User: The target is the penicillinase repressor.

Target sequence: MRKTQMVTDRELEIMKILWARGQASVRDVQEDLNRETGPVAYSTVQTLLNIMEEKKGLVRHVVEGRTFIYHPKKSSERTIRELTRKFVDRVFDGALDRVMVALLDSKPPTAEDLERLRAMIDEAQKQSTLPPAESAAETSEADA

Starting minibinder: SEAMQNFQYFAIEQLMQSMEELEKEGASKEELKRAFLERAGEMVDNMLDAPELLKRKEEEEAQ

The predicted pose of the binder on its target:
């Protein structure tokens, strides 16, 4: 029976930790989770990381000494770019080209880039069926 | 932040997997449009809500 691809909220937090650190031991992940979400047992984190590796393919480990060091598995940029482009072309007929460029920019996004992308997504949602309330949100354009 | 970019690619992969699941369930083109835009917005919100990914190295470089 095929496993679901959906990432749980806890797994998402672990992935954020792993990408922020680059790599982490079970204890490193536990420390960050304790700070961000409240106390969690070491064995729970160990089990979650094992499931994420063995059943979901989200992470992999290497052994350094007697310690497992977990790495998030990198997604293939080329594959994602191809899949996303084809999907948008098929479903949106290319109408989201600017959104796609922003989503798949080869440069790391800043917070300003992400806020702009959010606004483009909101605009696209308004054009589907809802009346354009617009919200005049662009009046808060940061000049900072 | 290469960390944020790597997380972004991960998040996009999750988004596209969810679209694949909806297609397998028979979602219409209109349902796919709505779901994609809604979930893409959630993805961006999650990235904005991860300040450690945005600040960790760039804040040190700005010093």
């Amino acid at each position: 029976m095929r496993k679901t691809q959906m990432v749980t909220d806890r797994e998402l937090e672990i992935m954020k930790i792993l990408w922020a650190r680059g790599q982490a031991s079970v204890r490193d992940v536990q420390e960050d989770l304790n700070r961000e979400t409240g106390p969690v047992a070491y064995s729970t984190v160990q089990t979650l990381l094992n499931i994420m590796e063995e059943k979901k393919g989200l992470v992999r480990h290497v052994v350094e000494g007697r310690t497992f060091i977990y790495h998030p598995k990198k997604s293939s940029e080329r594959t994602i770019r191809e899949l996303t482009r084809k999907f948008v072309d098929r479903v949106f007929d290319g109408a989201l080209d600017r959104v796609m460029v922003a989503l798949l920019d080869s440069k790391p996004p800043t917070a300003e880039d992400l806020e702009r992308l959010r606004a483009m997504i909101d605009e696209a949602q308004k054009q589907s069926t809802l009346p354009p309330a617009e919200s005049a949100a662009e009046t808060s354009e940061a000049d900072a | 932040s290469e960390a944020m970019q790597n997380f972004q690619y991960f998040a996009i992969e999750q988004l596209m997997q969810s679209m694949e699941e909806l297609e397998k369930e028979g979602a219409s083109k209109e349902e796919l449009k709505r779901a994609f835009l809604e979930r893409a917005g959630e993805m961006v919100d999650n990235m904005l809500d991860a300040p450690e990914l945005l600040k960790r190295k760039e804040e040190e470089e700005a010093q």

All structures and outcomes here are computed predictions, not measurements.

What does mutating binder Tyr9 to Phe and Arg56 to Lys do?

Reply: Tyr9 hydrogen-bonds to target Glu77, and Arg56 lies near target Arg21. The mutant ranks better and becomes the running best. Phe9 meets target Glu77, Ile80, Arg81 and Leu104, while Lys56 makes no lasting contact. Broader packing or less charge repulsion could explain the gain.

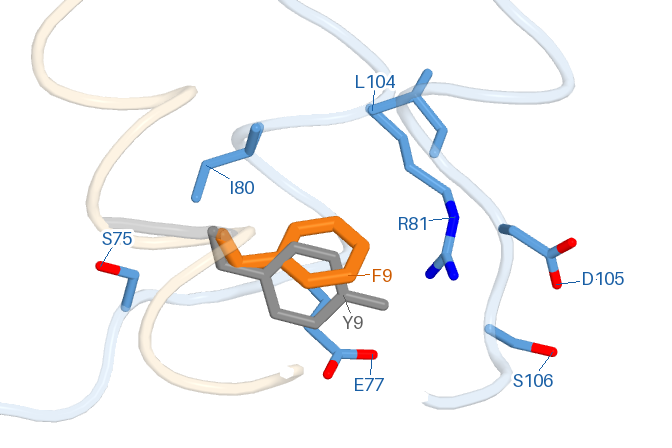
Binder Tyr9 (gray) to Phe (orange), with target residues including Glu77, Ile80 and Arg81 in blue. The close-ups each come from a single predicted structure, whose polar contacts are dashed; the text counts only contacts that most of the models share.

User: And Lys33 to Gln with Pro51 to Leu?

Reply: Lys33 rests on target Val91 and Phe92; Pro51 has no stable partner. Predicted binding is improved, so both mutations carry forward. Gln33 hydrogen-bonds to the Val91 backbone and Leu51 reaches target Thr110 and Ala111, either of which may help.

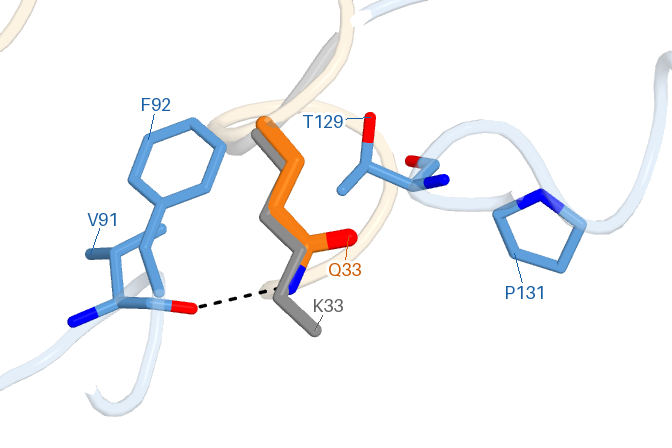
Lys33 to Gln, beside target Val91 and Phe92.

User: What about Gln17 to Leu and Ser18 to Lys?

Reply: The originals only graze target Gln5 and Met6, respectively. This pair ranks better and is kept. Leu17 lies along target Thr4, Gln5 and Met6, and Lys18 against Met6, probably securing the target's N-terminal loop.

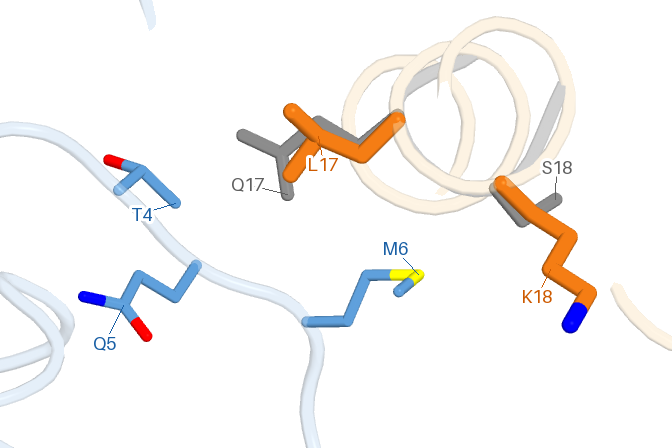
Gln17 to Leu and Ser18 to Lys, beside target Thr4, Gln5 and Met6.

User: Met4 to Tyr, Met16 to Gly and Leu54 to Val?

Reply: Met4 touches target Pro109, Met16 target Thr84 and Phe87, and Leu54 target Ala20. The mutant ranks far worse and is dropped. Tyr4 adds target Pro108 and Val54 keeps Ala20, but Gly16 hardly reaches Phe87. Glycine, which removes packing and destabilizes helices, is the likeliest cause.

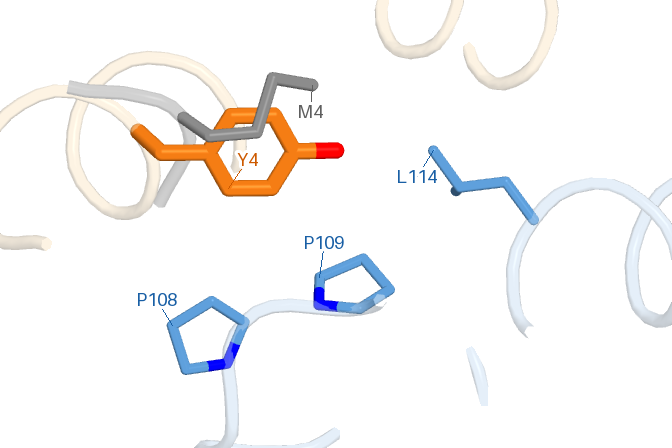
Met4 to Tyr, near target Pro108 and Pro109.

User: Asn6 to Leu with Phe7 to Ile?

Reply: Asn6 contacts target Trp19 and Lys74; Phe7 spans target Leu12, Lys16 and Trp19. Predicted binding is reduced, so neither is kept. Leu6 retains only Lys74 and Ile7 only Trp19, suggesting too little coverage of this target helix.

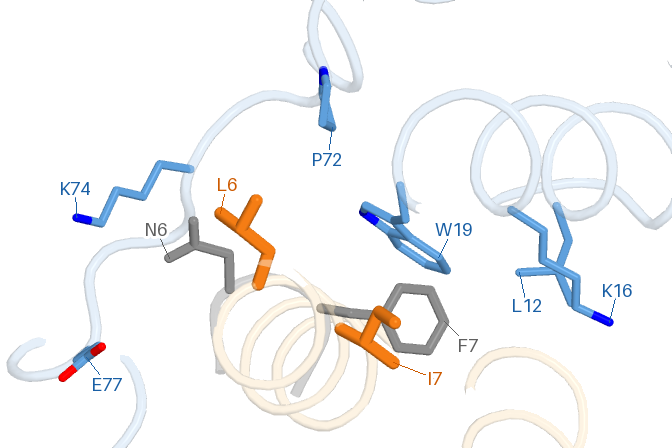
Asn6 to Leu and Phe7 to Ile, near target Trp19 and Lys74.

User: Ala3 to Lys, Leu48 to Lys and Ala50 to Phe?

Reply: Ala3 skims target Trp19, Leu48 touches target Leu114, and Ala50 skims target Lys16. Ranking better, this mutant becomes the running best. Lys3 hydrogen-bonds to the target Ala20 backbone, Lys48 adds a salt bridge to target Glu115, and Phe50 covers Lys16, Trp19 and Ala20. The ring's broad packing plausibly helps, though its share is not isolated.

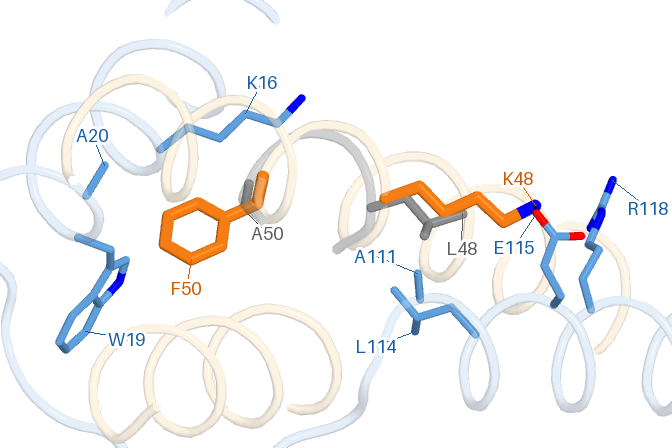
Leu48 to Lys and Ala50 to Phe, near target Trp19 and Glu115.

User: Ile12 to Trp, Glu13 to Phe and Lys18 to Tyr?

Reply: Ile12 sits against target Ile80 and Leu103, Glu13 hydrogen-bonds to target Ser75, and Lys18 touches target Met6. Predicted binding is greatly reduced; the running best stands. Trp12 reaches target Met100 and Leu104, and Phe13 target Trp19, but the Ser75 bond goes and Tyr18 leaves Met6. The added bulk may keep the first helix from seating.

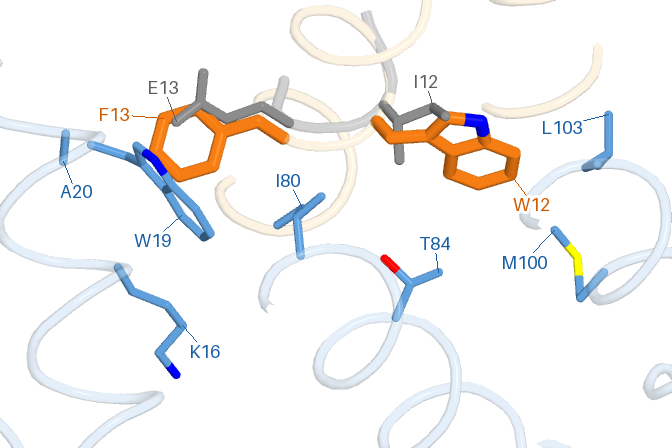
Ile12 to Trp and Glu13 to Phe near target Trp19 and Ile80, with the old binder overlaid on the new pose.

User: Glu13 to Ile and Leu53 to Met?

Reply: Besides bonding to target Ser75, Glu13 touches target Thr4 and Ile80; Leu53 contacts target Lys16 and Ala20. This ranks far worse and is discarded. The binder shifts, with Ile13 on target Trp19 and Ile80 and Met53 disengaged. Losing the Ser75 bond again suggests it helps position the helix.

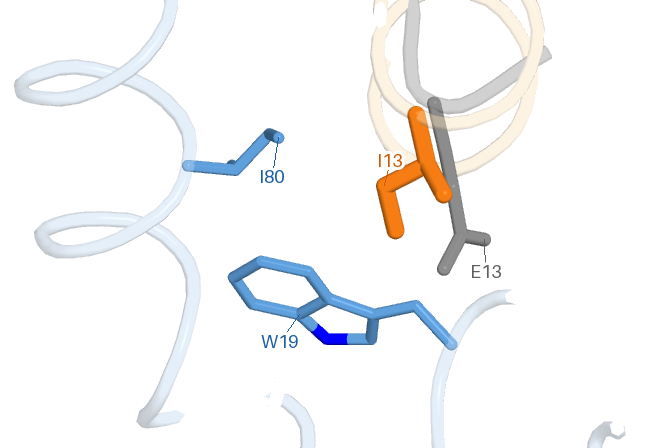
Glu13 to Ile near target Trp19 and Ile80, with the old binder overlaid on the new pose.

User: How about Gln14 to Tyr and Lys57 to Gln?

Reply: Gln14 hydrogen-bonds to the target backbone at Gln5 and Val7; Lys57 pairs with target Asp32, near target Arg21 and Arg35. The mutant ranks worse and is dropped. Tyr14 keeps only the Val7 bond, and Gln57 trades its salt bridge for a bond to the target Ala20 backbone. Either loss could matter.

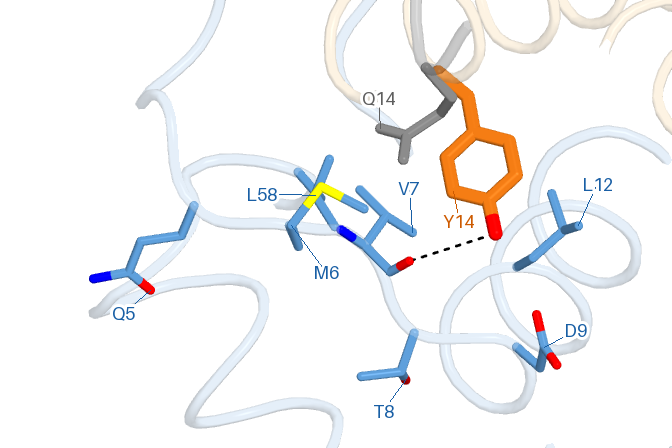
Gln14 to Tyr, near target Gln5, Val7 and Leu12.

User: Glu2 to Lys and Ile12 to Lys?

Reply: Glu2 brushes target Lys74, while Ile12 contacts target Ile80 and Leu103. With predicted binding reduced, neither carries forward. Lys2 finds no stable partner. Lys12 bonds to the target backbone at Leu103 and Asp105, which may not repay placing a charge among hydrophobic residues.

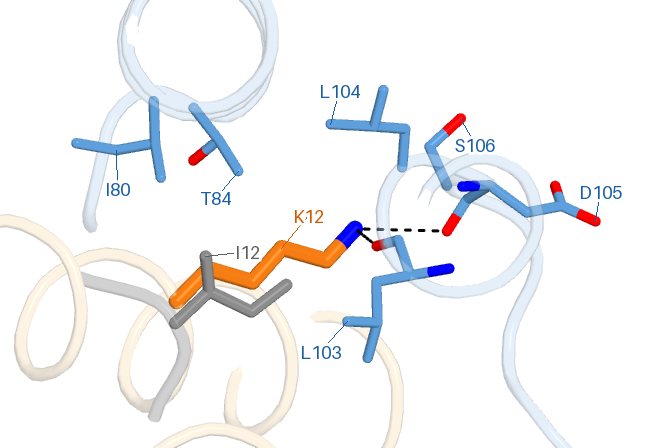
Ile12 to Lys, near target Ile80, Leu103 and Asp105.

User: Ile12 to Thr with Glu23 to Asp?

Reply: Ile12 occupies that same patch, and Glu23 touches target Phe87 and pairs with target Arg90. Predicted binding is about unchanged, leaving the running best in place. Asp23 preserves both contacts, while Thr12 only grazes the patch. Binder Met16 gains target Phe92 and Met100, perhaps compensating.

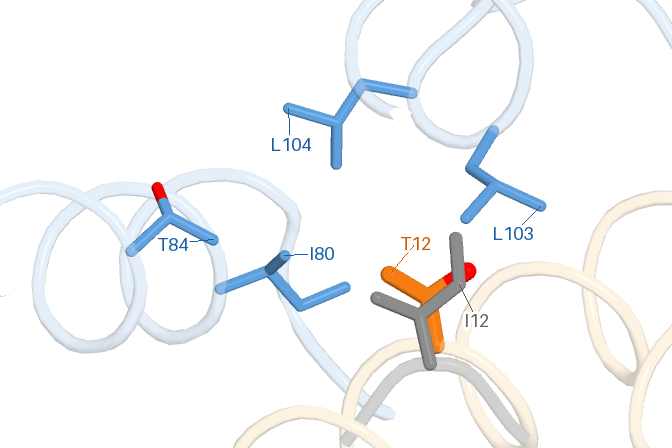
Ile12 to Thr, near target Ile80 and Leu103.

User: Gln8 to Ser, Phe9 to Tyr and Gly41 to Lys?

Reply: Gln8 bonds to the target Leu103 backbone, Phe9 contacts target Glu77, Ile80 and Arg81, and Gly41's backbone bonds to target Arg118. The mutant ranks about level and is not adopted. Ser8 loses its bond, and Tyr9 bonds to Glu77. Lys41 gains target Asp122 and Gln125 but approaches the positive Arg118. Gains and losses may cancel.

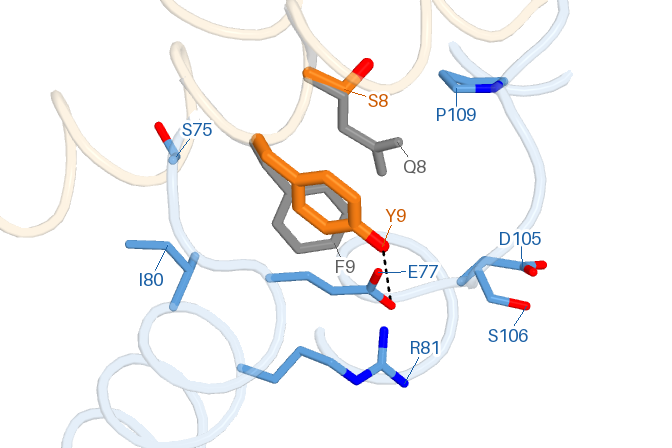
Phe9 to Tyr and Gln8 to Ser, near target Glu77 and Pro109.

User: Phe10 to Leu, Ile12 to Phe and Glu42 to Gln?

Reply: Phe10 nestles against target Val7, Met15 and Trp19, and Ile12 against target Ile80 and Leu103; Glu42 skims target Arg118. The trio ranks worse and is dropped. Leu10 keeps only Met15, Phe12 moves to target Met100 and Leu104, and Gln42 changes little. Disturbed packing at 10 or 12 is the probable cost.

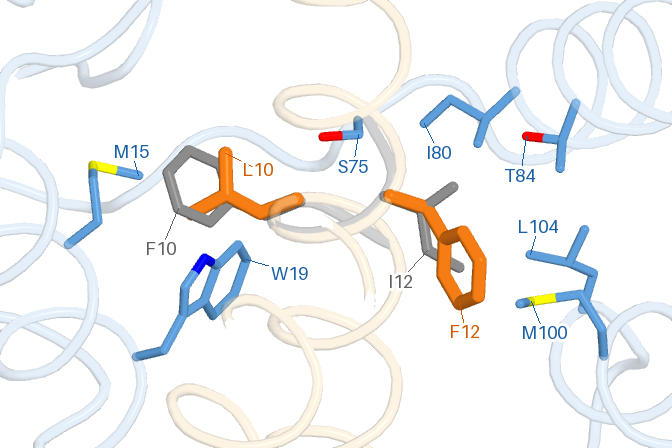
Phe10 to Leu and Ile12 to Phe, near target Met15 and Met100.

User: Gln14 to Ile and Asp45 to Glu?

Reply: Gln14 holds the target backbone at Gln5 and Val7, and Asp45 pairs with target Arg118. Predicted binding is reduced, so the running best stays. Ile14 touches Val7 without hydrogen bonds, and Glu45 scarcely meets Arg118. Both polar losses may contribute.

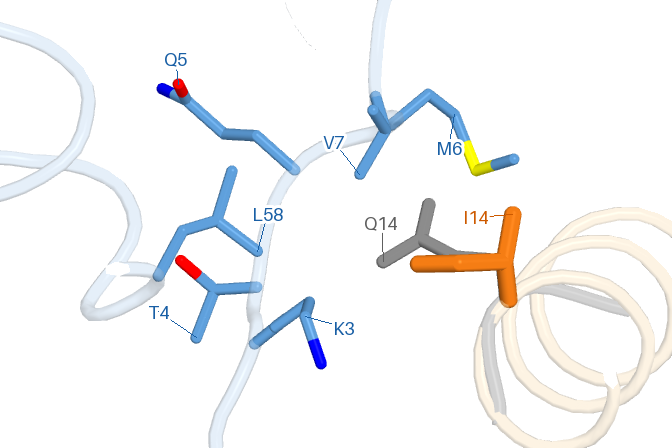
Gln14 to Ile, near target Gln5, Met6 and Val7.

User: Phe9 to Asn and Lys48 to Leu?

Reply: Phe9 covers target Glu77, Ile80 and Arg81; Lys48 pairs with target Glu115. The ranking hardly moves, and neither is kept. Asn9 retains only Glu77, and Leu48 rests on target Ala111 and Leu114. Apparently neither the ring nor that salt bridge is essential.

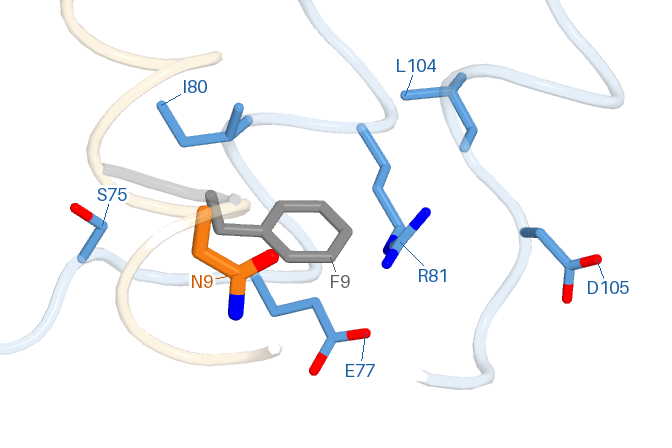
Phe9 to Asn, near target Glu77, Ile80 and Arg81.

User: Gln33 to Arg and Lys48 to Arg?

Reply: Gln33 bonds to the target Val91 backbone; Lys48 contacts target Leu114 and Glu115. Predicted binding is essentially unchanged, and the running best remains. Arg33 preserves the bond, while Arg48 loses both contacts and nears target Arg118, again suggesting that position 48 is tolerant.

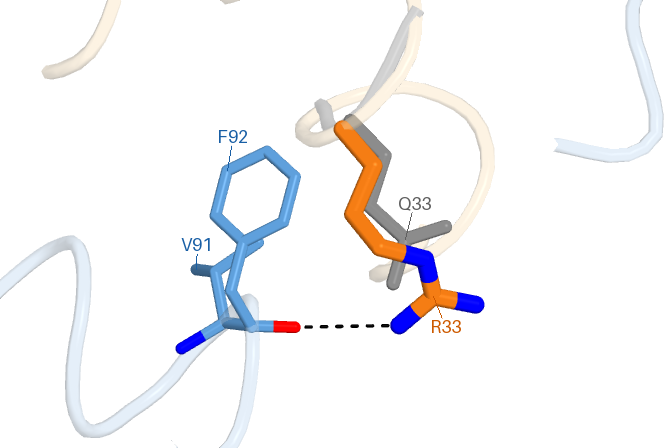
Gln33 to Arg, beside target Val91 and Phe92.

User: Phe10 to Tyr and Met19 to Asn?

Reply: Phe10 touches target Val7, Met15 and Trp19, and Met19 target Phe87. This mutant ranks worse and is set aside. Tyr10 loses Val7, while Asn19 still meets Phe87. Added polarity may suit these hydrophobic surfaces poorly.

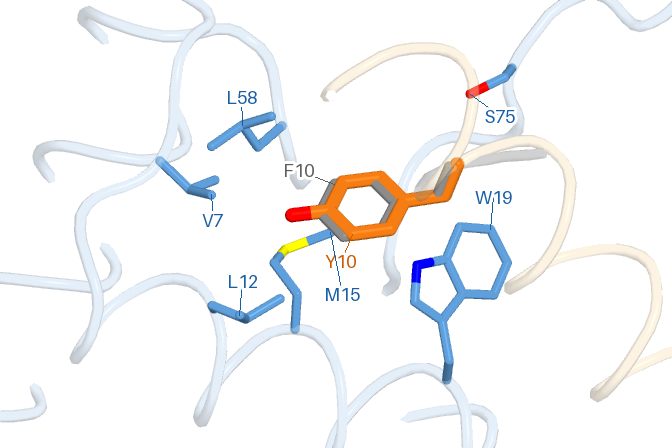
Phe10 to Tyr, near target Val7, Met15 and Trp19.

User: Leu17 to Arg and Phe36 to Leu?

Reply: Leu17 lines target Thr4 through Met6; Phe36 sits among target Phe87, Val88, Phe92 and Leu96. Predicted binding is sharply reduced, and both are dropped. Arg17 disengages, and Leu36 gains target Met100 but loses Phe87 and Val88, probably loosening two separate patches.

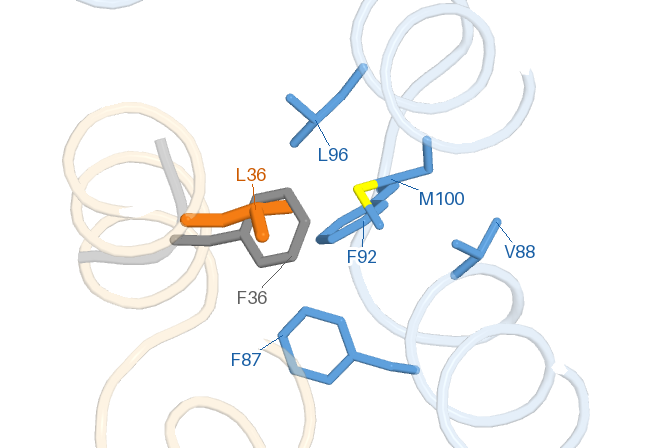
Phe36 to Leu, among target Phe87, Val88, Phe92 and Leu96.

User: Phe10 to Val and Phe50 to Leu?

Reply: Both rings touch target Trp19, with Phe10 also on target Val7 and Met15, and Phe50 on target Lys16 and Ala20. The pair ranks far worse and is not kept. Val10 makes only glancing contacts and Leu50 loses Lys16, so the smaller side chains likely leave this surface underfilled.

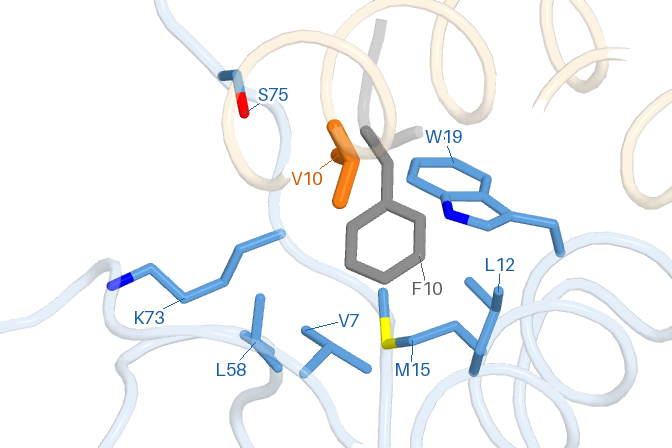
Phe10 to Val, near target Val7, Met15 and Trp19.

User: Which design is best overall, and what does this target want?

Reply: The best design is: SEKMQNFQFFAIEQLMLKMEELEKEGASKEELQRAFLERAGEMVDNMKDFLELLKKKEEEEAQ

It ranks far better than the start, with a confidently predicted interface. It carries Ala3 to Lys, Tyr9 to Phe, Gln17 to Leu, Ser18 to Lys, Lys33 to Gln, Leu48 to Lys, Ala50 to Phe, Pro51 to Leu and Arg56 to Lys.

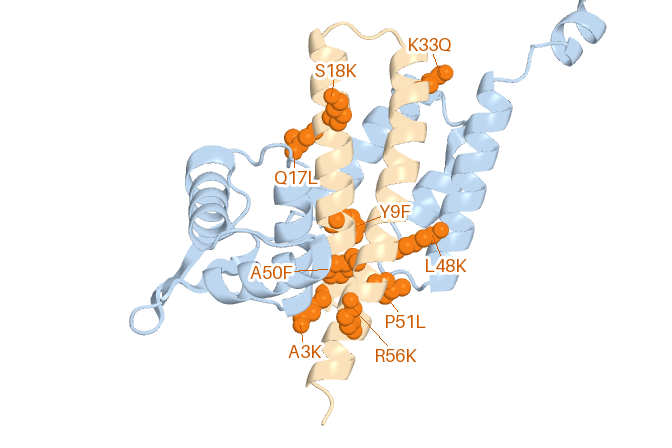
The final complex, with the target pale blue, the binder pale orange and side chains that differ from the start as orange spheres.

Because mutations come in groups, individual roles are inferred. The predictions favor phenylalanines at binder positions 7, 10 and 50 around target Trp19, and hydrophobic Met16, Met19 and Phe36 around target Phe87. They also favor binder Leu17 along the target's N-terminal loop, with Gln14 bonding to that loop's backbone and Glu13 to target Ser75. Binder position 12 suits a modest, uncharged side chain, while 9, 33 and 48 tolerate some variety.

The predictions disfavor shrinking the rings around target Trp19 and Phe87, and, on the binder, glycine at 16, bulk or charge at 12, and hydrophobic replacements at 13 or 14.